# Substitutions in a minibinder against the toxin RelE

Target, addiction module toxin RelE: MQVIFDDRGCKSFFKKYNRQKKIIKDLIEKAIVKEVTTGMTKIKLASRKRIKGQKIYEFRLNLGTIGSARIAFSVFKDQATIYFISKDIEKASFSKAFEKILR

Starting binder, 67 residues: MSLREIVRRALRQFLREARSAPPEEIFDLSIAFGRRVRRAVRGRSERERREAFASVERDISAFFASQ

Computed backbone of the complex, before any changes:
């Protein structure tokens, strides 16, 4: 599965973690596949809004040495697009921040 | 029926539905598959759940790689 990061919601995160970008991309890909194969217990809608007609999902994941984070993403064919990534793992805070980006 | 068989039947249903679905709906179908399996494994041990999901992990990964 190919992982693409949207600049608007991901730029500040990767300004802080630029050296780990390749590892983070790999971890996100594996985490999305693992959620599909383990029953999707952590994945929820990130917003009522859609992007390019697609639903946006979110879940909390472990990014190795940099710790836990939460992502907002969609999947189309073999591509996962990450629209927002944050170290704020509380769902309500994450969702509020993501909704501001969508405005 | 064994847990492994239950999970594989859910997988076959997902693959059947996904084959005819619009591309933007396929991930939603995979979420529905996961929920069906989660209901089926309710009350099973962690070991039993791991074994059941491992039996289909390769097929799910291959499906998304083929999209």
């Amino acid at each position: 599965m190919q992982v693409i990061f949207d600049d608007r919601g991901c730029k500040s995160f990767f300004k802080k973690y630029n050296r780990q970008k390749k590892i983070i991309k790999d971890l996100i890909e594996k985490a999305i596949v693992k959620e599909v194969t383990t029953g999707m217990t952590k994945i929820k809608l990130a917003s009522r809004k859609r992007i390019k007609g697609q639903k946006i999902y979110e879940f909390r994941l472990n990014l190795g040495t940099i710790g836990s984070a939460r992502i907002a993403f969609s999947v189309f064919k073999d591509q996962a697009t990450i629209y927002f990534i944050s170290k704020d793992i509380e769902k309500a805070s994450f969702s509020k921040a993501f909704e501001k980006i969508l405005r | 029926m064994s847990l492994r068989e239950i999970v594989r039947r859910a997988l076959r249903q997902f693959l059947r539905e996904a084959r005819s679905a619009p591309p933007e709906e396929i991930f939603d179908l995979s979420i529905a598959f996961g929920r069906r399996v989660r209901r089926a494994v309710r009350g099973r041990s962690e070991r039993e759940r791991r074994e059941a999901f491992a039996s289909v992990e390769r097929d799910i990964s291959a499906f998304f790689a083929s999209q």

The site combines a hydrophobic patch, including target V36, M40, I43, Y57, F73 and V75, with neighbouring loops. Binder helix 2 sets F27 into the patch and D28 beside target K55, while helix 3 runs along target V36 to T38. All structures and binding outcomes here are computed predictions, not measurements.

Each variant carries binder substitutions and is compared with the template, the best design up to that point.

## 1. Positions 23 and 38

The substitutions are P to F at position 23, which rests on target F76 and K77, and R to Q at position 38, which meets target T41. Predicted affinity is lower. No reliable bound arrangement emerges, although proline may suit the start of helix 2.

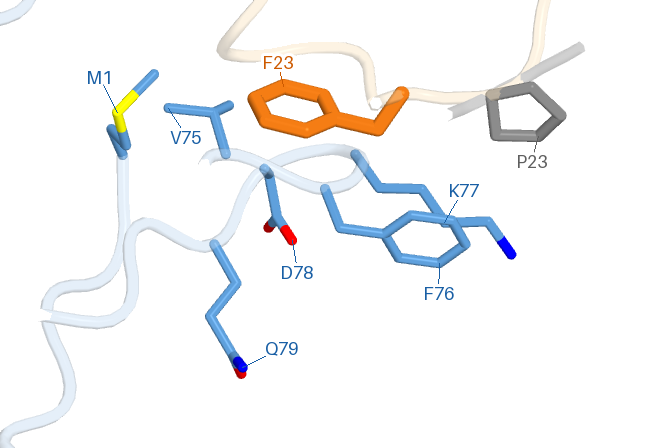
P to F at position 23, overlaid on the template's pose near target F76 and K77, with the old side chain gray, the new orange and target residues blue. Only one of the repeated predictions is pictured each time, with dashes for its possible hydrogen bonds; the text follows the consensus of the predictions, so the two can differ.

## 2. Positions 24, 38 and 67

This variant combines E to S at position 24, R to V at position 38 and Q to E at position 67. The original residues respectively graze target Q54 and F76, contact T41, and lie against K77 and D78. The result is lower predicted affinity, with a pose too uncertain to reveal why.

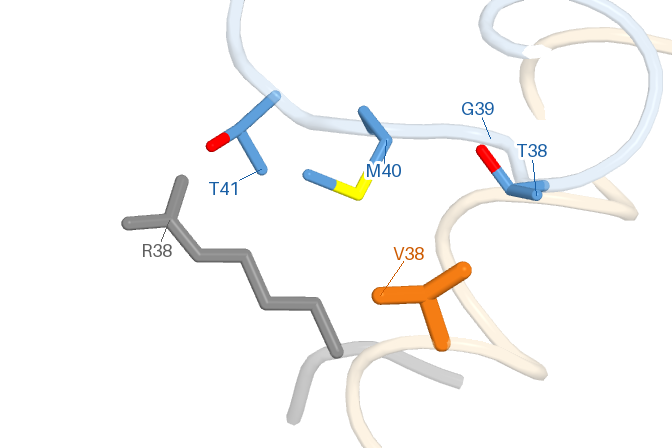
R to V at position 38, with target T38 to T41.

## 3. Positions 24 and 31

E to N at position 24, at the edge of target Q54 and F76, accompanies I to V at position 31, which lies on target M40 and Y57. Predicted affinity is higher, and this becomes the template. Binder N24 remains peripheral, while V31 meets target I43 and Y57, perhaps fitting better because it is smaller. Either substitution could be responsible.

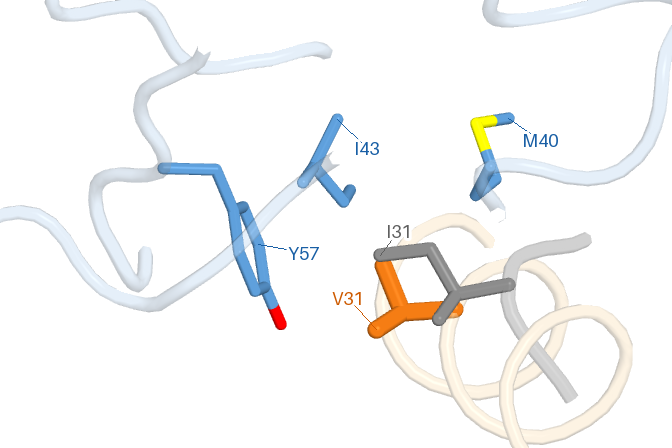
I to V at position 31, with target M40, I43 and Y57.

## 4. Positions 28 and 41

D to L at position 28 replaces a residue that contacts target K55 and hydrogen-bonds to Y57; V to I at position 41 lies outside the interface. Predicted affinity is far lower, and the binder cannot be placed reliably. Leucine's inability to form that hydrogen bond is a plausible cause.

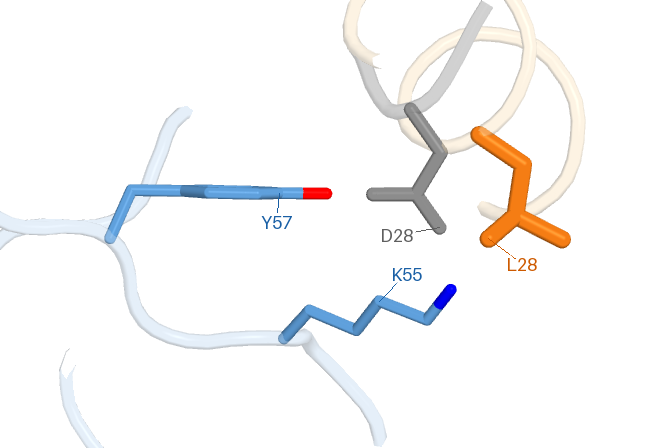
D to L at position 28, overlaid on the template's pose beside target K55 and Y57.

## 5. Positions 28 and 61

Here D to E at position 28, the partner of target K55 and Y57, joins S to H at position 61, which brushes target T37. The pair gives much lower predicted affinity and no dependable pose. Glutamate keeps the charge, so its extra length, or histidine's bulk, may be at fault.

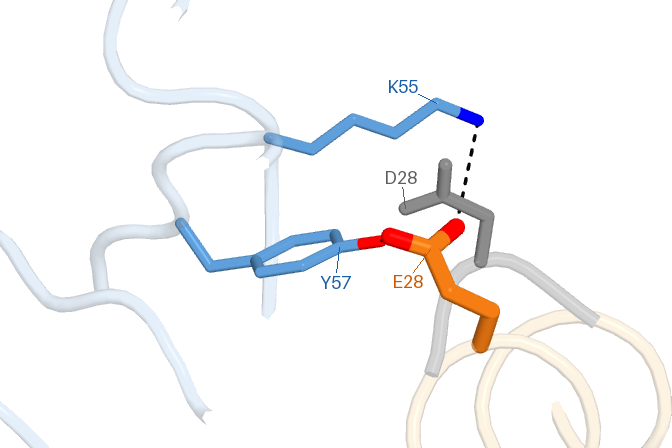
D to E at position 28, with target K55 and Y57.

## 6. Positions 31 and 50

V to K at position 31, against target I43 and Y57, comes with R to Y at position 50, which has no stable contact. Predicted affinity falls sharply. The complex is poorly defined, but burying a charge in the hydrophobic patch is probably costly.

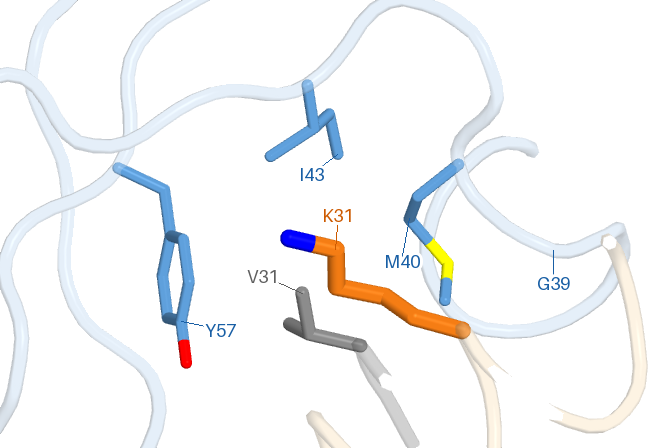
V to K at position 31, with target M40, I43 and Y57.

## 7. Positions 33 and 61

The substitutions are F to M at position 33, which lacks a consistent contact, and S to A at position 61, which skims target T37. With higher predicted affinity, both are carried forward. Binder M33 and A61 only graze target M40 and T37, respectively, while binder F64 gains contact with target V75, suggesting an indirect effect.

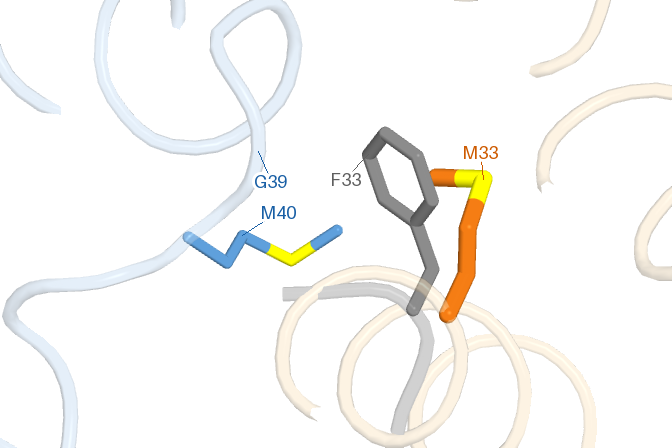
F to M at position 33, with target G39 and M40.

## 8. Positions 24, 32 and 53

This variant has N to E at position 24, on target F76; A to G at position 32, without a stable contact; and F to H at position 53, on target T38 and G39. Predicted affinity is much lower, and the pose is unresolved. Glycine may loosen helix 2, and histidine offers less hydrophobic surface.

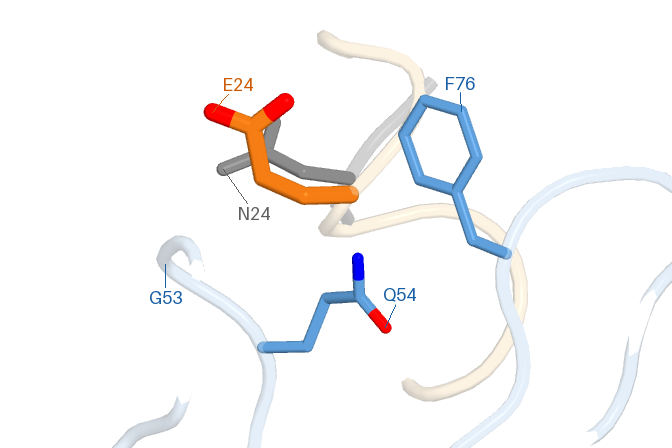
N to E at position 24, with target G53, Q54 and F76.

## 9. Positions 13, 30 and 50

Q to D at position 13, off the interface, joins S to I at position 30, against target M40, and R to E at position 50, grazing target K34. A large drop in predicted affinity follows, with no trustworthy pose. Beta-branched isoleucine may fit poorly in the helix, though the charge changes could also matter.

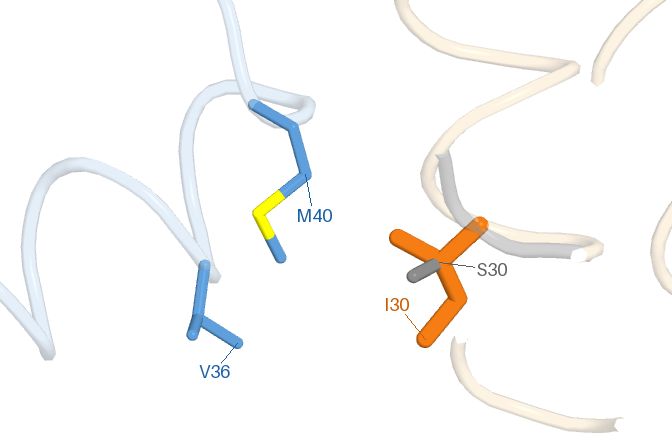
S to I at position 30, with target V36 and M40.

## 10. Positions 24, 31 and 49

The substitutions are N to L at position 24, on target F76; V to W at position 31, on target I43 and Y57; and R to H at position 49, just reaching target T41. Predicted affinity is far lower.

Binder L24 still meets target F76, and binder H49 settles on target T41. The tryptophan adds target M40, L45 and a hydrogen bond to the I43 backbone. However, binder P23, F27 and F64 lose target F76, I43 and M1, respectively, so the large ring may displace other parts of the interface.

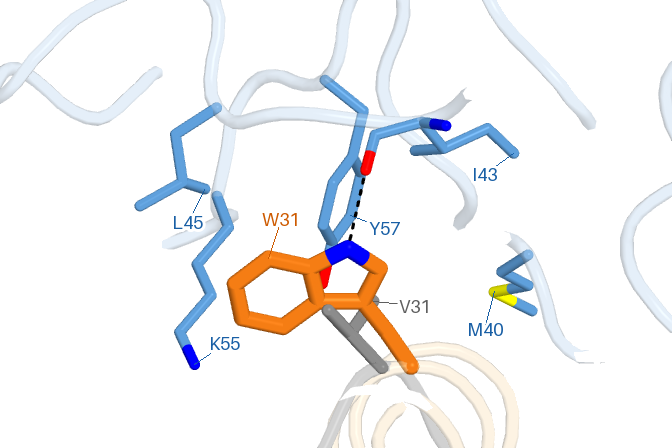
V to W at position 31, with target M40, I43, L45 and Y57.

## 11. Positions 27, 28 and 50

F to I at position 27, central to the hydrophobic patch, accompanies D to F at position 28, beside target K55 and Y57, and R to W at position 50, brushing target K34. Together they give much lower predicted affinity and an uncertain placement. Losing both the central ring and the hydrogen bond to target Y57 is a likely explanation.

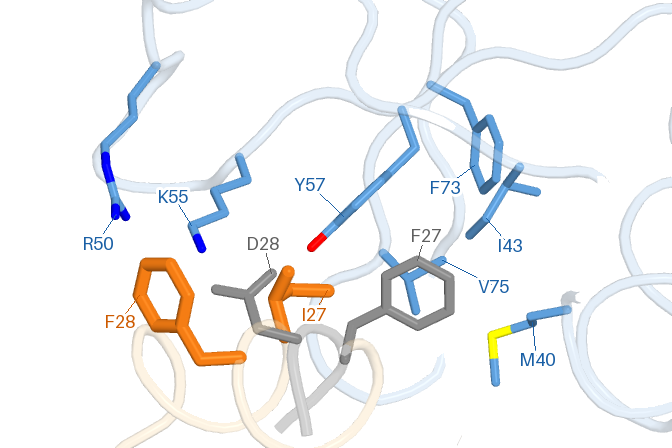
F to I at position 27 and D to F at position 28, overlaid on the template's pose near target I43, K55, Y57 and F73.

## 12. Positions 23, 57 and 67

This variant carries P to N at position 23, on target F76 and K77; E to Q at position 57, skimming target T37 and T38; and Q to R at position 67, on target K77. Predicted affinity drops steeply.

The asparagine keeps proline's contacts and the new glutamine rests on target T37, but the arginine hardly reaches target K77, possibly through charge repulsion. Among other shifts, binder F27 and V31 lose target I43.

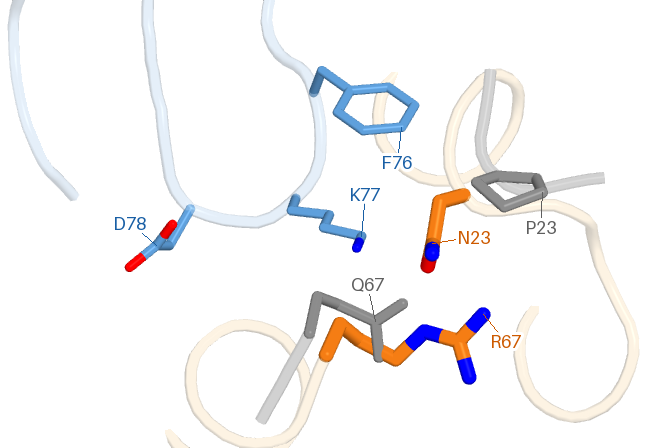
P to N at position 23 and Q to R at position 67, with target F76, K77 and D78.

## 13. Positions 3, 34 and 64

L to A at position 3, off the interface, joins G to R at position 34, grazing target G39 and T41, and F to W at position 64, on target M1, V36 and V75. Predicted affinity is higher, and all three enter the template.

The arginine forms a salt bridge with target E35 and hydrogen bonds to the E35 and V36 backbone. The tryptophan keeps phenylalanine's partners and adds target K77. The greater reach of either side chain could contribute.

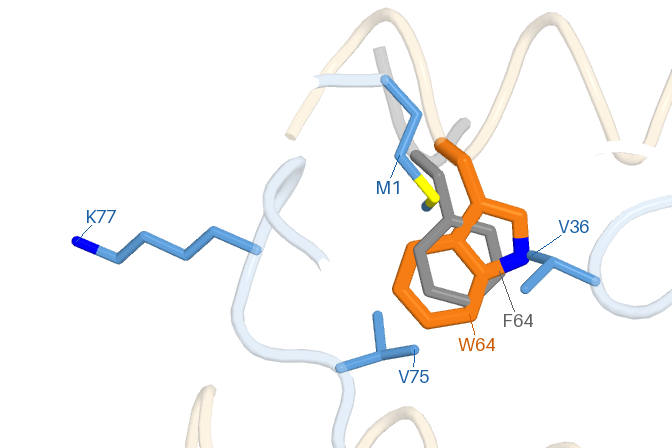
F to W at position 64, with target M1, V36, V75 and K77.

## 14. Positions 24 and 57

N to V at position 24, against target Q54 and F76, is paired with E to S at position 57, against target T38. This variant has lower predicted affinity. Valine adds target G53, serine only brushes target V36 and T37, and binder P23 loses target K77. Serine may be too short, or valine ill-suited to the helix's first turn.

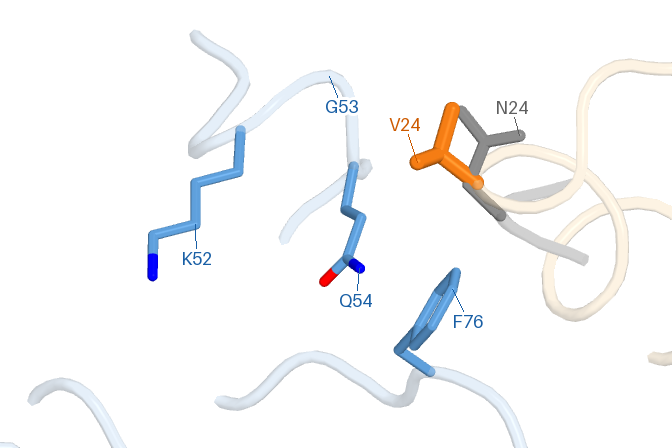
N to V at position 24, with target G53, Q54 and F76.

## 15. Positions 53 and 57

F to M at position 53 and E to D at position 57 alter residues lying on target M40 and T38, respectively. Predicted affinity is far lower, and no convincing complex forms in the model. Helix 3 may depend on the ring, glutamate's reach, or both.

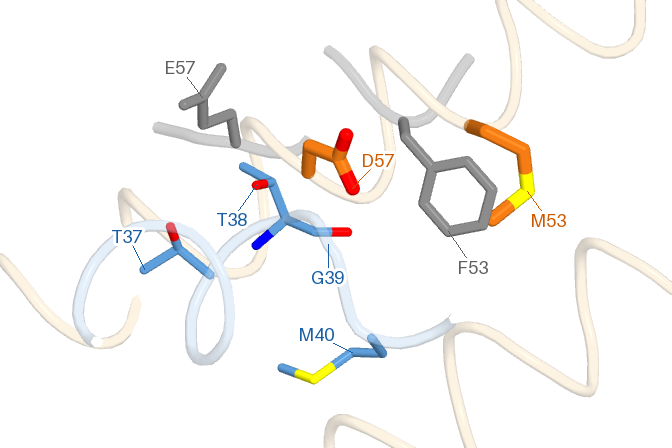
F to M at position 53 and E to D at position 57, with target T37 to M40.

## 16. Positions 34 and 38

R to M at position 34 replaces the partner of target E35, V36 and G39, and R to V at position 38 replaces that of target K42. Predicted affinity is essentially unchanged, so the template stays. Methionine lies on target G39 and M40, and valine on target T41. Binder F27 and V31 also gain target M40, so nonpolar packing may offset the lost polar bonds.

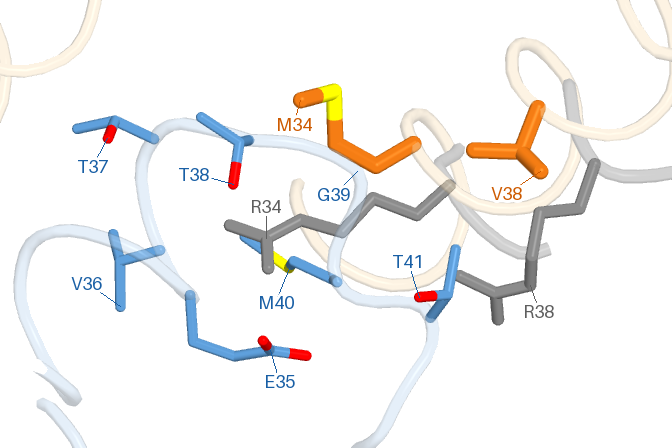
R to M at position 34 and R to V at position 38, with target E35 to T41.

## 17. Positions 30 and 53

S to L at position 30, currently without a stable contact, accompanies F to W at position 53, on target M40. Predicted affinity is much higher, and both are kept.

Leucine reaches target V36, and tryptophan spreads across target T38, G39 and M40. Binder R34 also gains hydrogen bonds to target T41 and the T38 backbone. Fuller coverage of this region probably helps, though neither substitution is tested alone.

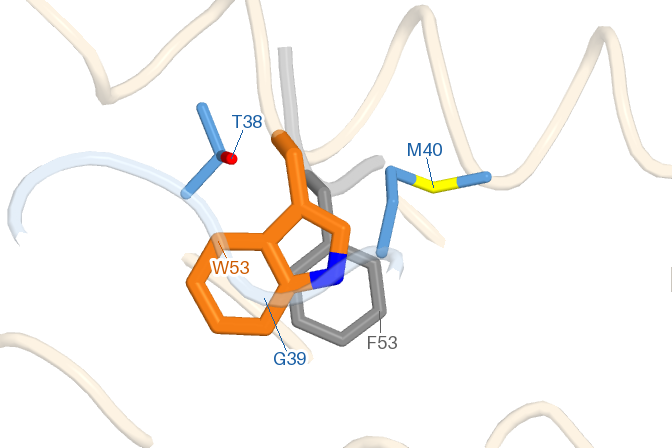
F to W at position 53, with target T38, G39 and M40.

## 18. Positions 28 and 61

D to N at position 28, beside target K55 and Y57, comes with A to Q at position 61, grazing target T37. Predicted affinity stays about level, and the template is retained. Glutamine remains marginal, while asparagine preserves both contacts, including the hydrogen bond. Size and hydrogen bonding therefore seem to matter more than charge at position 28.

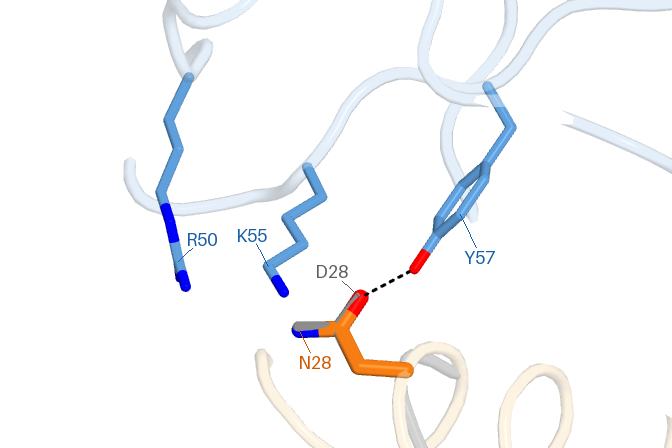
D to N at position 28, with target R50, K55 and Y57.

## The best design and what the predictions favor

Variant 17 is the best overall, with far higher predicted affinity than the starting binder and a confidently modelled interface. It carries the new residues A3, N24, L30, V31, M33, R34, W53, A61 and W64.

Final sequence: MSAREIVRRALRQFLREARSAPPNEIFDLLVAMRRRVRRAVRGRSERERREAWASVERDIAAFWASQ

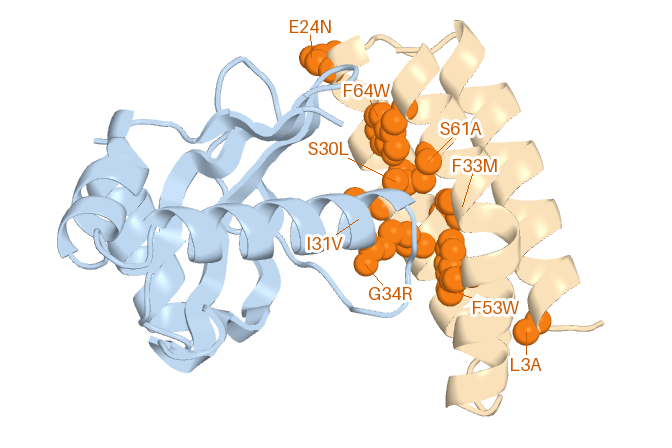
The final complex, with the target pale blue, the binder pale orange and side chains that differ from the start as orange spheres.

Because substitutions always come in groups, preferences at single positions are inferences. On binder helix 2, the predictions favor aromatic F27 in the hydrophobic patch, flanked by L30 and a small nonpolar residue at 31. Position 28 suits a short hydrogen-bonding side chain, D or N, facing target Y57. Binder P23 and N24 cover the edge around target F76. Arginine at 34 bonds to target E35 and the adjoining loop, although methionine is tolerated alongside valine at 38 in an earlier template.

On helix 3, the predictions favor large aromatic residues: W53 over target T38 to M40, and W64 against target M1, V36, V75 and K77, with glutamate retained at binder position 57. They disfavor variants with charge or great bulk at 31, longer or nonpolar side chains at 28, or no large aromatic ring at 27 or 53. Extra contacts at one position appear to be of little use when they unseat the rest of the interface.